# Antibody side chains against a chagasin-domain protein from Chitinophaga

A loop tyrosine stood at the heart of this site, surrounded by side chains from both chains of an antibody Fv. It belonged to the target, a proteinase inhibitor I42 chagasin domain-containing protein from Chitinophaga.

Target sequence: MEVEVKEIKVGTSLPIILPGLGTAGFQWFFKADTEDFIDIKPYHYTVDSMLQQAGNSNDDVFLITGKAPGLTNVTFEQRRVWEKDGVAINTKNLAITVV

Starting Fv: VH: EVQLVESGGGLVQPGGSLRLSCAASGFTFSDYLMNWVRQAPGKGLEWVGEILTKNKNYLTHYAESVKGRFTISRDDSKNSLYLQMNSLKTEDTAVYYCARLFPVPKKKKKKEDYIAPWGQGTTVTVSS VL: DIVMTQTPLSLSVTPGQPASISCKSSQSLQVFTILNLLNWVLQKPGQSPQRLIYEASKRASGVPDRFSGSGSGTDFTLKISRVEAEDVGVYYCMQSILPITFGQGTKLEIK

In silico complex, binder last:
Amino acid sequence: MEVEVKEIKVGTSLPIILPGLGTAGFQWFFKADTEDFIDIKPYHYTVDSMLQQAGNSNDDVFLITGKAPGLTNVTFEQRRVWEKDGVAINTKNLAITVV
Amino acid sequence: EVQLVESGGGLVQPGGSLRLSCAASGFTFSDYLMNWVRQAPGKGLEWVGEILTKNKNYLTHYAESVKGRFTISRDDSKNSLYLQMNSLKTEDTAVYYCARLFPVPKKKKKKEDYIAPWGQGTTVTVSS
Amino acid sequence: DIVMTQTPLSLSVTPGQPASISCKSSQSLQVFTILNLLNWVLQKPGQSPQRLIYEASKRASGVPDRFSGSGSGTDFTLKISRVEAEDVGVYYCMQSILPITFGQGTKLEIK
């Protein structure tokens, strides 16, 4: 399982773009090791600058904002929305350093 | 012609309920996430919440001031957006707008996709 | 929630003169290196709001070029190079990191 390494400055936001399967009832869920250093929020609005990075309208976008200097891991899992203990069909792992 | 028309406003007592409707026309309603925004008398704009499209599982997000009391829903077959307001408070008194604040995330860009329409608003008064 | 603070809250401007409105956010609205999630909205008297500026500096379709937006991070400015009578109304900045929040509004009047 590959881990992407990202660095963000305190007070800035990093978009994470993930392939969506919402028409099939899948959704991305996330969990961070700690909330001390980052905040994660969904972002659903198309902007001209982001069109080059989002591959299609089904993509899910999350904004990771740096709150304080530190290191944390974030895991995104794509699962069916109606299955509490569903098996993820896709996973994305990030190692975030906030500076 | 792109139009959003709100209805269902009125006078209600604190603790009461009210359901607002928004009829959309002139664009492919099912392609757009939709928002409710309100404006208290003599005050500025306040975002109430949003509802996403079917391919985003109709996911909703709310301002903290209304979370747990208000529910946004939509019926794409009727081109309609709804706001169910429960446990109303006097501070909920406002003109309520339905709005298409953002363009479609897709690259299909028709002329109507660049319009950010708001409805005319419907007035909710919460008073004893 | 991100707090949006506008100054001034009221402007009275002679036609043909410039106007400037400041908007400050409690948190950076900058995403990537150059993208700022800041919008300007105008509500003319008796009308519903309309979008003027998005991504801090891009004019919405049909907005005259006398309107310009600038700024980044936490500090943003809307400028009107030559105010016209049709520009009267209340101007709001709006940030689009959830939850969406607006500034208090700046009322522009002609004197």

All structures and outcomes were computed rather than measured, with each effect judged by comparing predicted interfaces. The prefixes H: and L: mark the antibody's heavy and light chains, target residues carry no prefix, and numbering is sequential along each chain. Every trial was made on, and compared with, the best design so far, called the template.

## Trial 1: H:P103Y/L:V31F

H:Pro103 in CDR-H3 grazed Thr46, while L:Val31 in CDR-L1 rested on Ser13 and Pro15. With aromatic rings at both positions, predicted affinity decreased. No reliable pose emerged, so crowding was only a possible explanation.

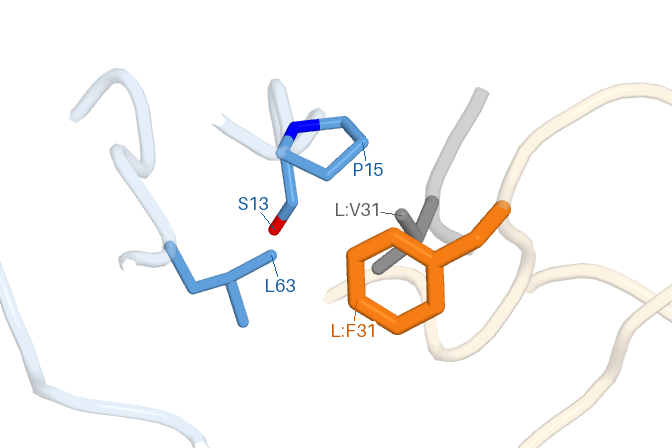
L:V31F is shown with the old side chain in gray, the new one in orange, and target residues Ser13, Pro15 and Leu63 in blue. These views use one predicted model apiece and draw its polar contacts as dashes; some don't hold up in repeat predictions, and the text doesn't count them.

## Trial 2: H:K106T

Threonine replaced H:Lys106, a CDR-H3 residue lying against Ser57. Predicted affinity was essentially unchanged, and the template stayed. The threonine only brushed Thr46 and Leu51, suggesting that the lysine's contact was dispensable.

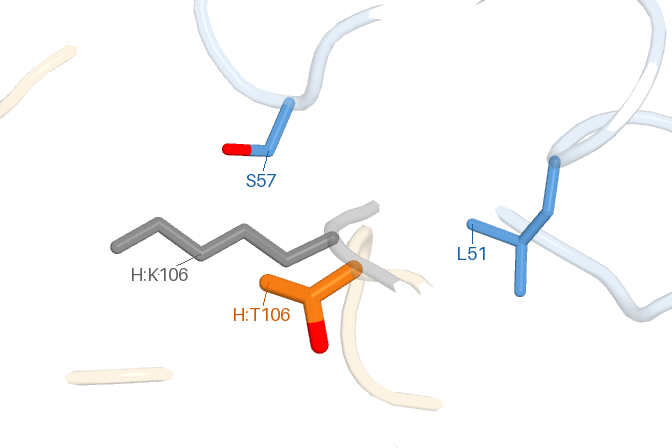
H:K106T is shown with Leu51 and Ser57.

## Trial 3: H:E50T/L:Y54K

H:Glu50 in CDR-H2 hydrogen-bonded to the central tyrosine, Tyr45, and framework residue L:Tyr54 did the same with Asp48. The double swap was expected to give a weaker binder. Its pose was too uncertain to interpret, though losing either bond could have mattered.

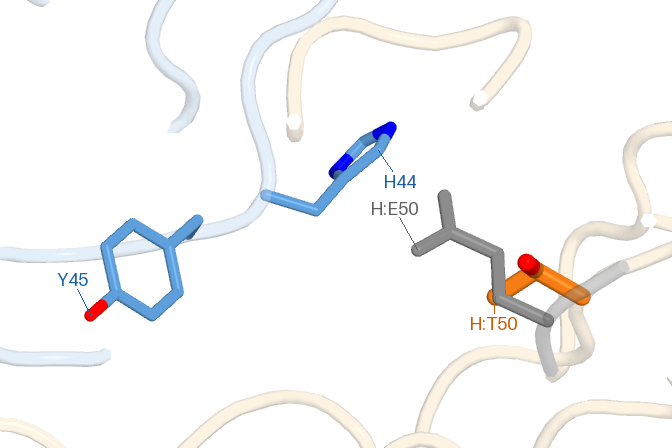
H:E50T is shown with His44 and Tyr45.

## Trial 4: L:L35V

L:Leu35 in CDR-L1 touched Val47, Ser49 and Met50. Shortening it to valine increased predicted affinity, and this variant became the template. Valine kept only the Val47 contact, but nearby L:Phe32 left Gln53 and settled against Tyr43, Val47 and Val61. The smaller side chain probably let that ring reach a more hydrophobic surface.

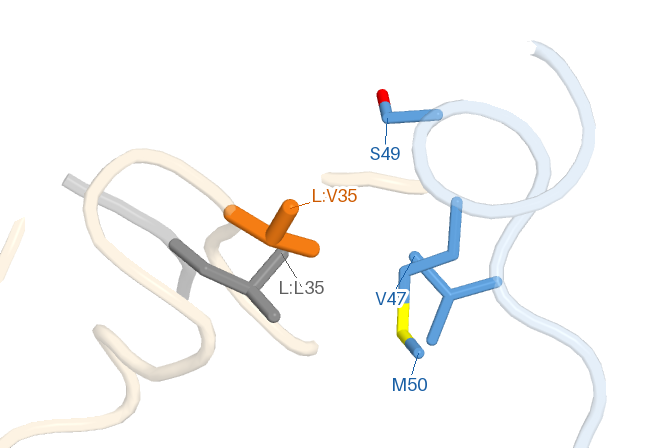
L:L35V appears beside Val47, Ser49 and Met50.

## Trial 5: H:L33W

Tryptophan replaced H:Leu33, which packed against His44 and Tyr45 from CDR-H1. Predicted affinity decreased. The indole touched only His44, and H:Glu50 also lost its packing on Tyr45, as though the added bulk had disturbed the tyrosine's seat.

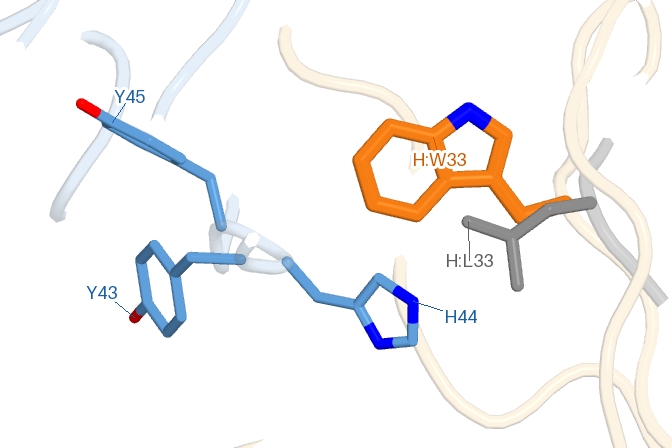
H:L33W is shown with Tyr43, His44 and Tyr45.

## Trial 6: H:P103N/L:L37A

In the template, the backbone of H:Pro103 hydrogen-bonded to Thr46, and L:Leu37 in CDR-L1 leaned on Tyr43. This variant was expected to be a stronger binder, and both swaps were carried forward. Asparagine kept the bond and added packing on Thr46, alanine still touched Tyr43, and L:Val31 now reached that ring too. A closer fit in either region could have been responsible.

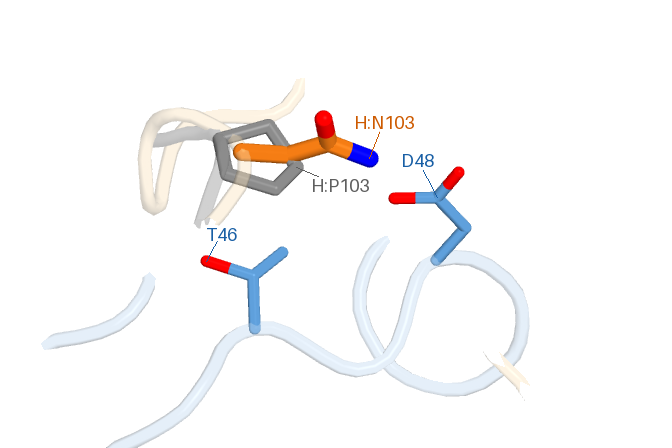
H:P103N appears with Thr46 and Asp48.

## Trial 7: H:N57Q/L:I100Y

H:Asn57 in CDR-H2 bonded to the Phe26 backbone and touched Val81, while L:Ile100 in CDR-L3 skimmed Tyr45. Enlarging both decreased predicted affinity. Glutamine bonded to the Gly22 backbone instead, and the new tyrosine scarcely reached His44. Tyr45 lost its contacts with H:Leu33 and H:Glu50, a plausible cost that could not be assigned to one swap.

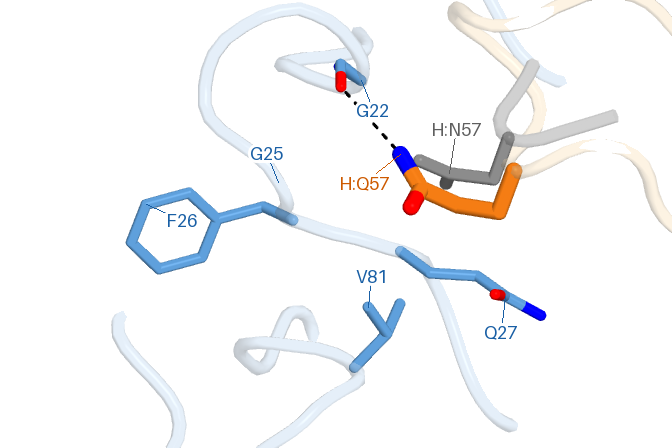
H:N57Q is shown among Gly22, Gly25, Phe26, Gln27 and Val81.

## Trial 8: H:E50I/H:V104Y

H:Glu50 held Tyr45 by a hydrogen bond and packing, and H:Val104 in CDR-H3 bonded to Thr46 through its backbone. A weaker binder was predicted. The new tyrosine hydrogen-bonded to Ser57, but isoleucine, whose side chain cannot accept a hydrogen bond, found no lasting partner. Releasing Tyr45 may have outweighed the new contact.

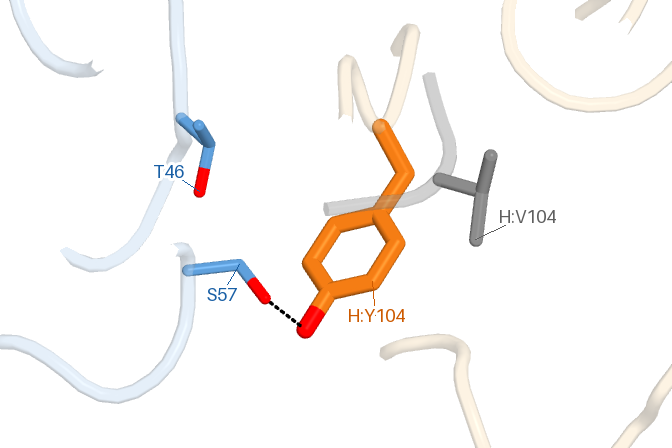
H:V104Y is shown with Thr46 and Ser57.

## Trial 9: H:V104W

H:Val104, with its backbone bond to Thr46, was next swapped alone for tryptophan. Predicted affinity held about level, leaving the template in place. The indole lightly touched Thr46 and Leu51, and positions H:103 and H:104 both lost their bonds to Thr46. This apparent tolerance of bulk made H:E50I the likelier cause in trial 8.

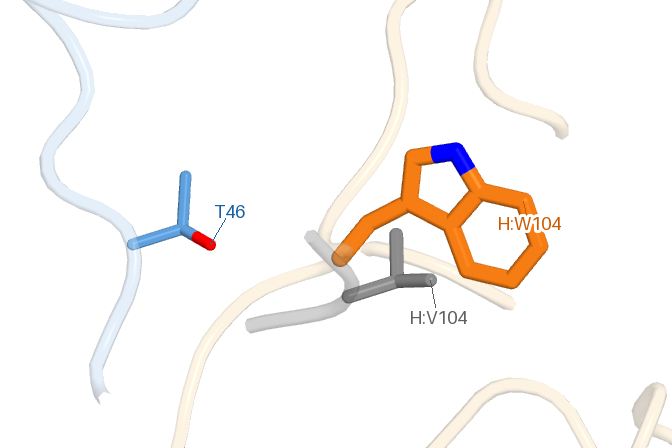
H:V104W appears beside Thr46.

## Trial 10: L:L98W

L:Leu98 in CDR-L3 sat against Pro42 and made a backbone hydrogen bond to Lys41. With tryptophan there, predicted affinity decreased. The bond survived, but the Pro42 packing did not, and L:Phe32 lost Tyr43, Val47 and Val61. The large ring probably shifted the light chain's fit.

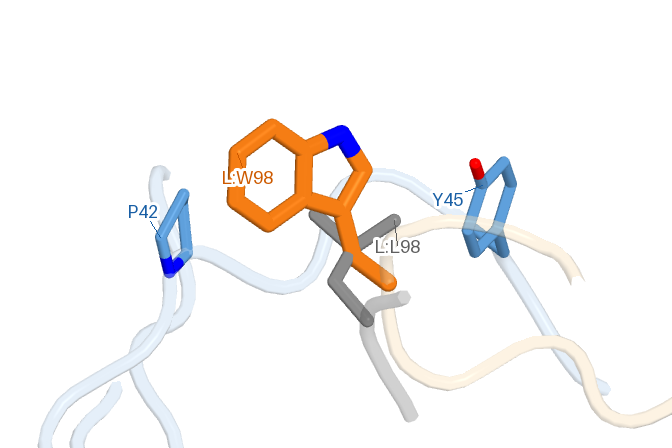
L:L98W is shown with Pro42 and Tyr45.

## Trial 11: H:N103P/L:F32L

H:Asn103 engaged Thr46, while L:Phe32 covered a hydrophobic patch formed by Pro15, Ile17, Tyr43, Val47, Met50 and Val61. Together, the swaps decreased predicted affinity. Proline hardly met Thr46, and leucine reached only Pro15, Met50 and Gln53. Poorer coverage of the patch was a likely cause, although the proline may have contributed.

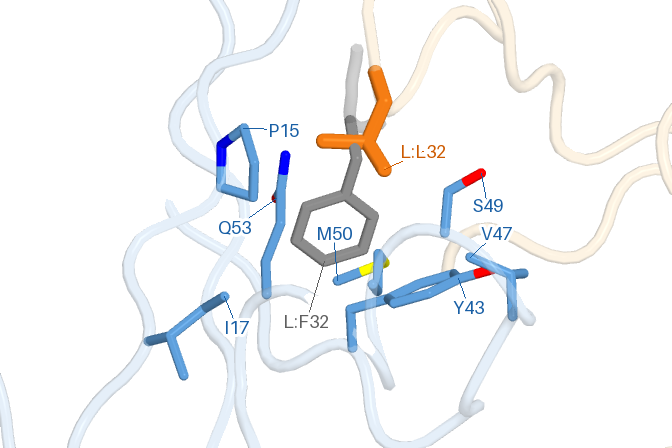
L:F32L appears with target residues including Pro15, Tyr43, Met50 and Gln53.

## Trial 12: L:V31E

Glutamate replaced L:Val31, by now nestled against Tyr43 and Leu63. The result was expected to be a far weaker binder. Glutamate lay against Ser13 instead, and heavy-chain contacts with Tyr45 and Thr46 were lost as well. Burying a carboxylate on a nonpolar surface is costly, and avoiding that burial may have displaced the Fv.

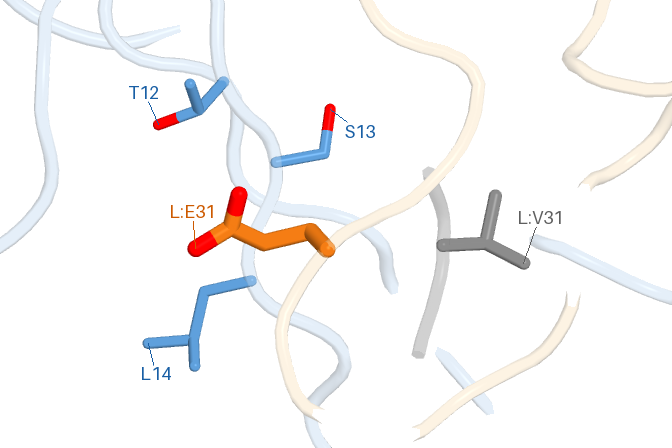
L:V31E is shown with Thr12, Ser13 and Leu14, the old binder superimposed on the new pose.

## Trial 13: H:K109V/L:F32P

H:Lys109 in CDR-H3 formed a salt bridge with Asp48, and L:Phe32 occupied the hydrophobic patch. Predicted affinity decreased when both were swapped. Valine merely grazed Leu51, and proline skimmed Ser13 and Pro15. Either the broken ion pair or the vacated patch could have accounted for this.

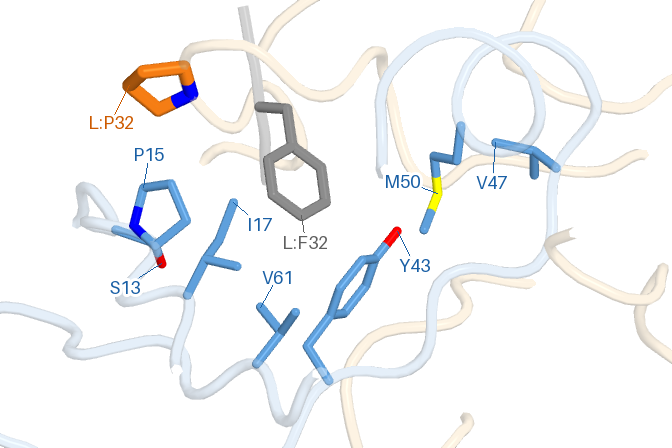
L:F32P appears with target residues including Ser13, Pro15, Tyr43 and Val61.

## Trial 14: L:I34N

L:Ile34 in CDR-L1 had no persistent contact with the target. Swapping it for asparagine increased predicted affinity, and the change joined the template. Asparagine made no lasting contact either, while Asp48 gained packing from L:Tyr54 and L:Lys58 and lost its salt bridge to H:Lys109. These indirect shifts did not clearly explain the gain.

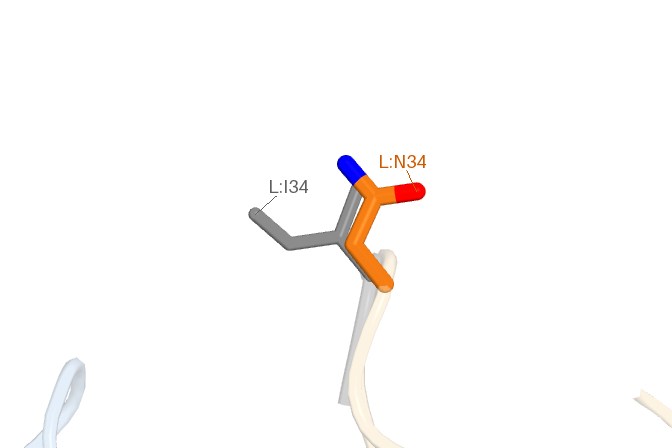
L:I34N is shown with no target residue near enough to draw.

## Trial 15: H:L52T/L:F32I

Beta-branched residues replaced H:Leu52, which met His44 from CDR-H2, and L:Phe32 on the hydrophobic patch. Predicted affinity decreased sharply. Threonine still touched His44, but isoleucine missed Ile17, Tyr43 and Val61, and contacts with Thr12 and Thr46 were lost elsewhere. Isoleucine probably could not span the patch, though its share of the loss was not isolated.

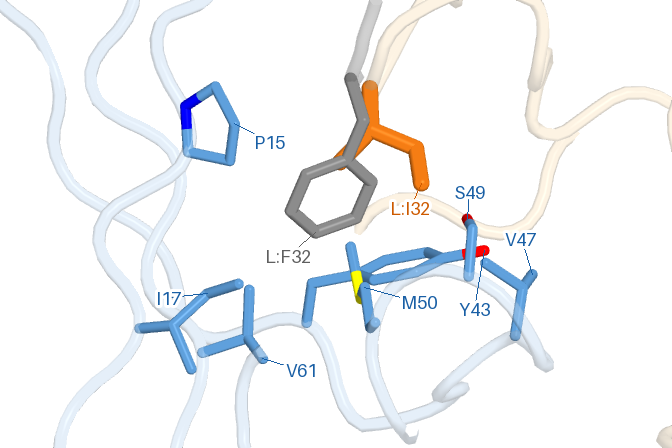
L:F32I appears with target residues including Ile17, Tyr43, Val47 and Val61.

## Trial 16: H:L52F/L:K58R

H:Leu52 touched His44, and L:Lys58 in CDR-L2 both packed against Asp48 and paired with its charge. The bulkier pair was expected to make a weaker binder. Phenylalanine kept His44 and arginine kept the salt bridge, but neither L:Arg58 nor L:Tyr54 packed against Asp48. That looser fit, or lost CDR-H2 packing on Gln27 and Asn58, may have been the cause.

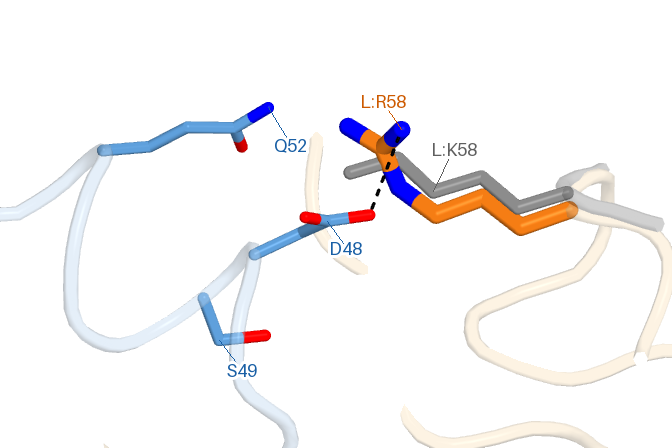
L:K58R is shown with Asp48, Ser49 and Gln52.

## Trial 17: H:L59T/L:F32L

H:Leu59 in CDR-H2 rested on Gln27, and L:Phe32 spanned its patch. Smaller residues at both positions decreased predicted affinity. Threonine lost hold of the target, and leucine retained only Pro15 and Met50, so reduced packing in both places probably mattered.

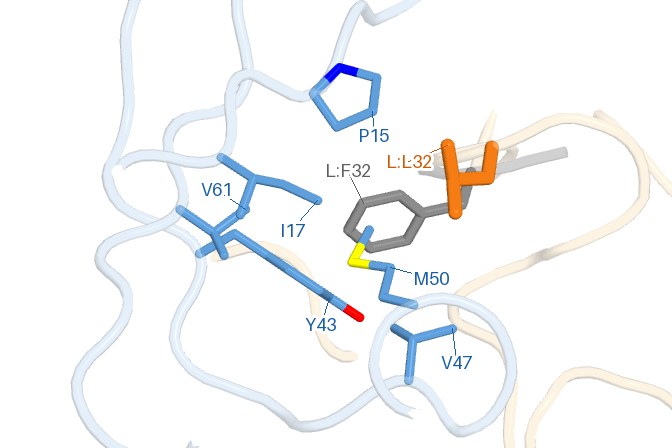
L:F32L is shown among Pro15, Ile17, Tyr43, Val47, Met50 and Val61.

## Trial 18: L:F32W

L:Phe32, on the same patch, was swapped alone for tryptophan. Predicted affinity decreased. The indole kept Pro15, Ile17 and Met50 but traded Tyr43, Val47 and Val61 for the polar Ser49 and Gln53. L:Tyr54 and L:Glu55 also lost hydrogen bonds to Asp48. The ring seemed too large to sit where phenylalanine had.

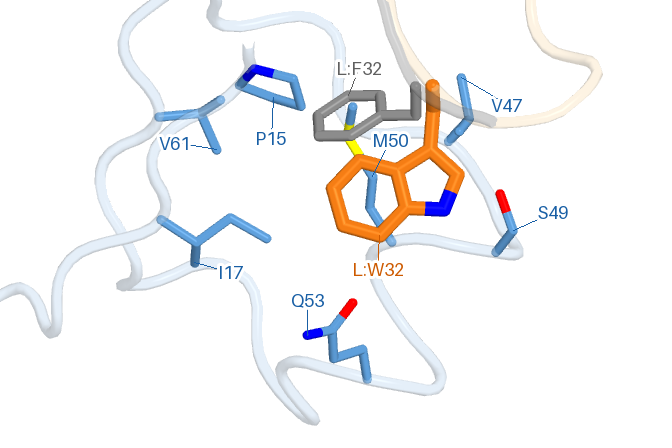
L:F32W appears with target residues including Pro15, Ile17, Ser49, Met50 and Gln53.

## The resulting design: H:P103N/L:I34N/L:L35V/L:L37A

The best design was the template set in trial 14. It was expected to be a far stronger binder than the starting Fv, with moderate confidence in its modelled interface.

Final Fv: VH: EVQLVESGGGLVQPGGSLRLSCAASGFTFSDYLMNWVRQAPGKGLEWVGEILTKNKNYLTHYAESVKGRFTISRDDSKNSLYLQMNSLKTEDTAVYYCARLFNVPKKKKKKEDYIAPWGQGTTVTVSS VL: DIVMTQTPLSLSVTPGQPASISCKSSQSLQVFTNVNALNWVLQKPGQSPQRLIYEASKRASGVPDRFSGSGSGTDFTLKISRVEAEDVGVYYCMQSILPITFGQGTKLEIK

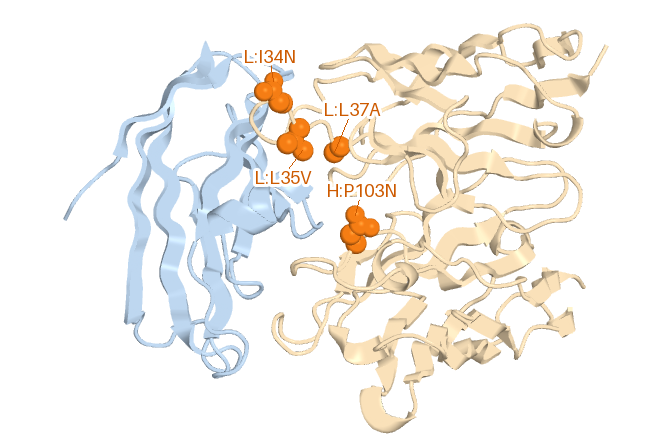
The whole complex is shown with the target in pale blue, the binder in pale orange, and side chains that differ from the start as orange spheres.

## What the predictions favored

On the light chain, the predictions favored phenylalanine at L:32, reaching from Pro15 and Ile17 across to Tyr43, Val47 and Val61. Every variant without it fared worse, although only tryptophan was tested alone. Its preferred neighbors were compact and nonpolar: valine at L:31 and L:35, and alanine at L:37, which was only tested together with asparagine at H:103. Asparagine was also preferred at L:34, for unclear reasons.

Around Tyr45, the favored arrangement was leucine at H:33 and a hydrogen-bonding glutamate at H:50, with leucines at H:52 and L:98 against His44 and Pro42. Tyrosine at L:54 and lysine at L:58 complemented Asp48, while asparagine at H:57 and leucine at H:59 met Phe26 and Gln27. Apart from H:33 and L:98, these preferences rested on paired swaps.

H:104 and H:106 tolerated the single swaps tried. The changes to avoid, by these predictions, were a negative charge at L:31, tryptophan at H:33, L:32 or L:98, and swaps that loosened the hold on Tyr45 or uncovered the hydrophobic patch.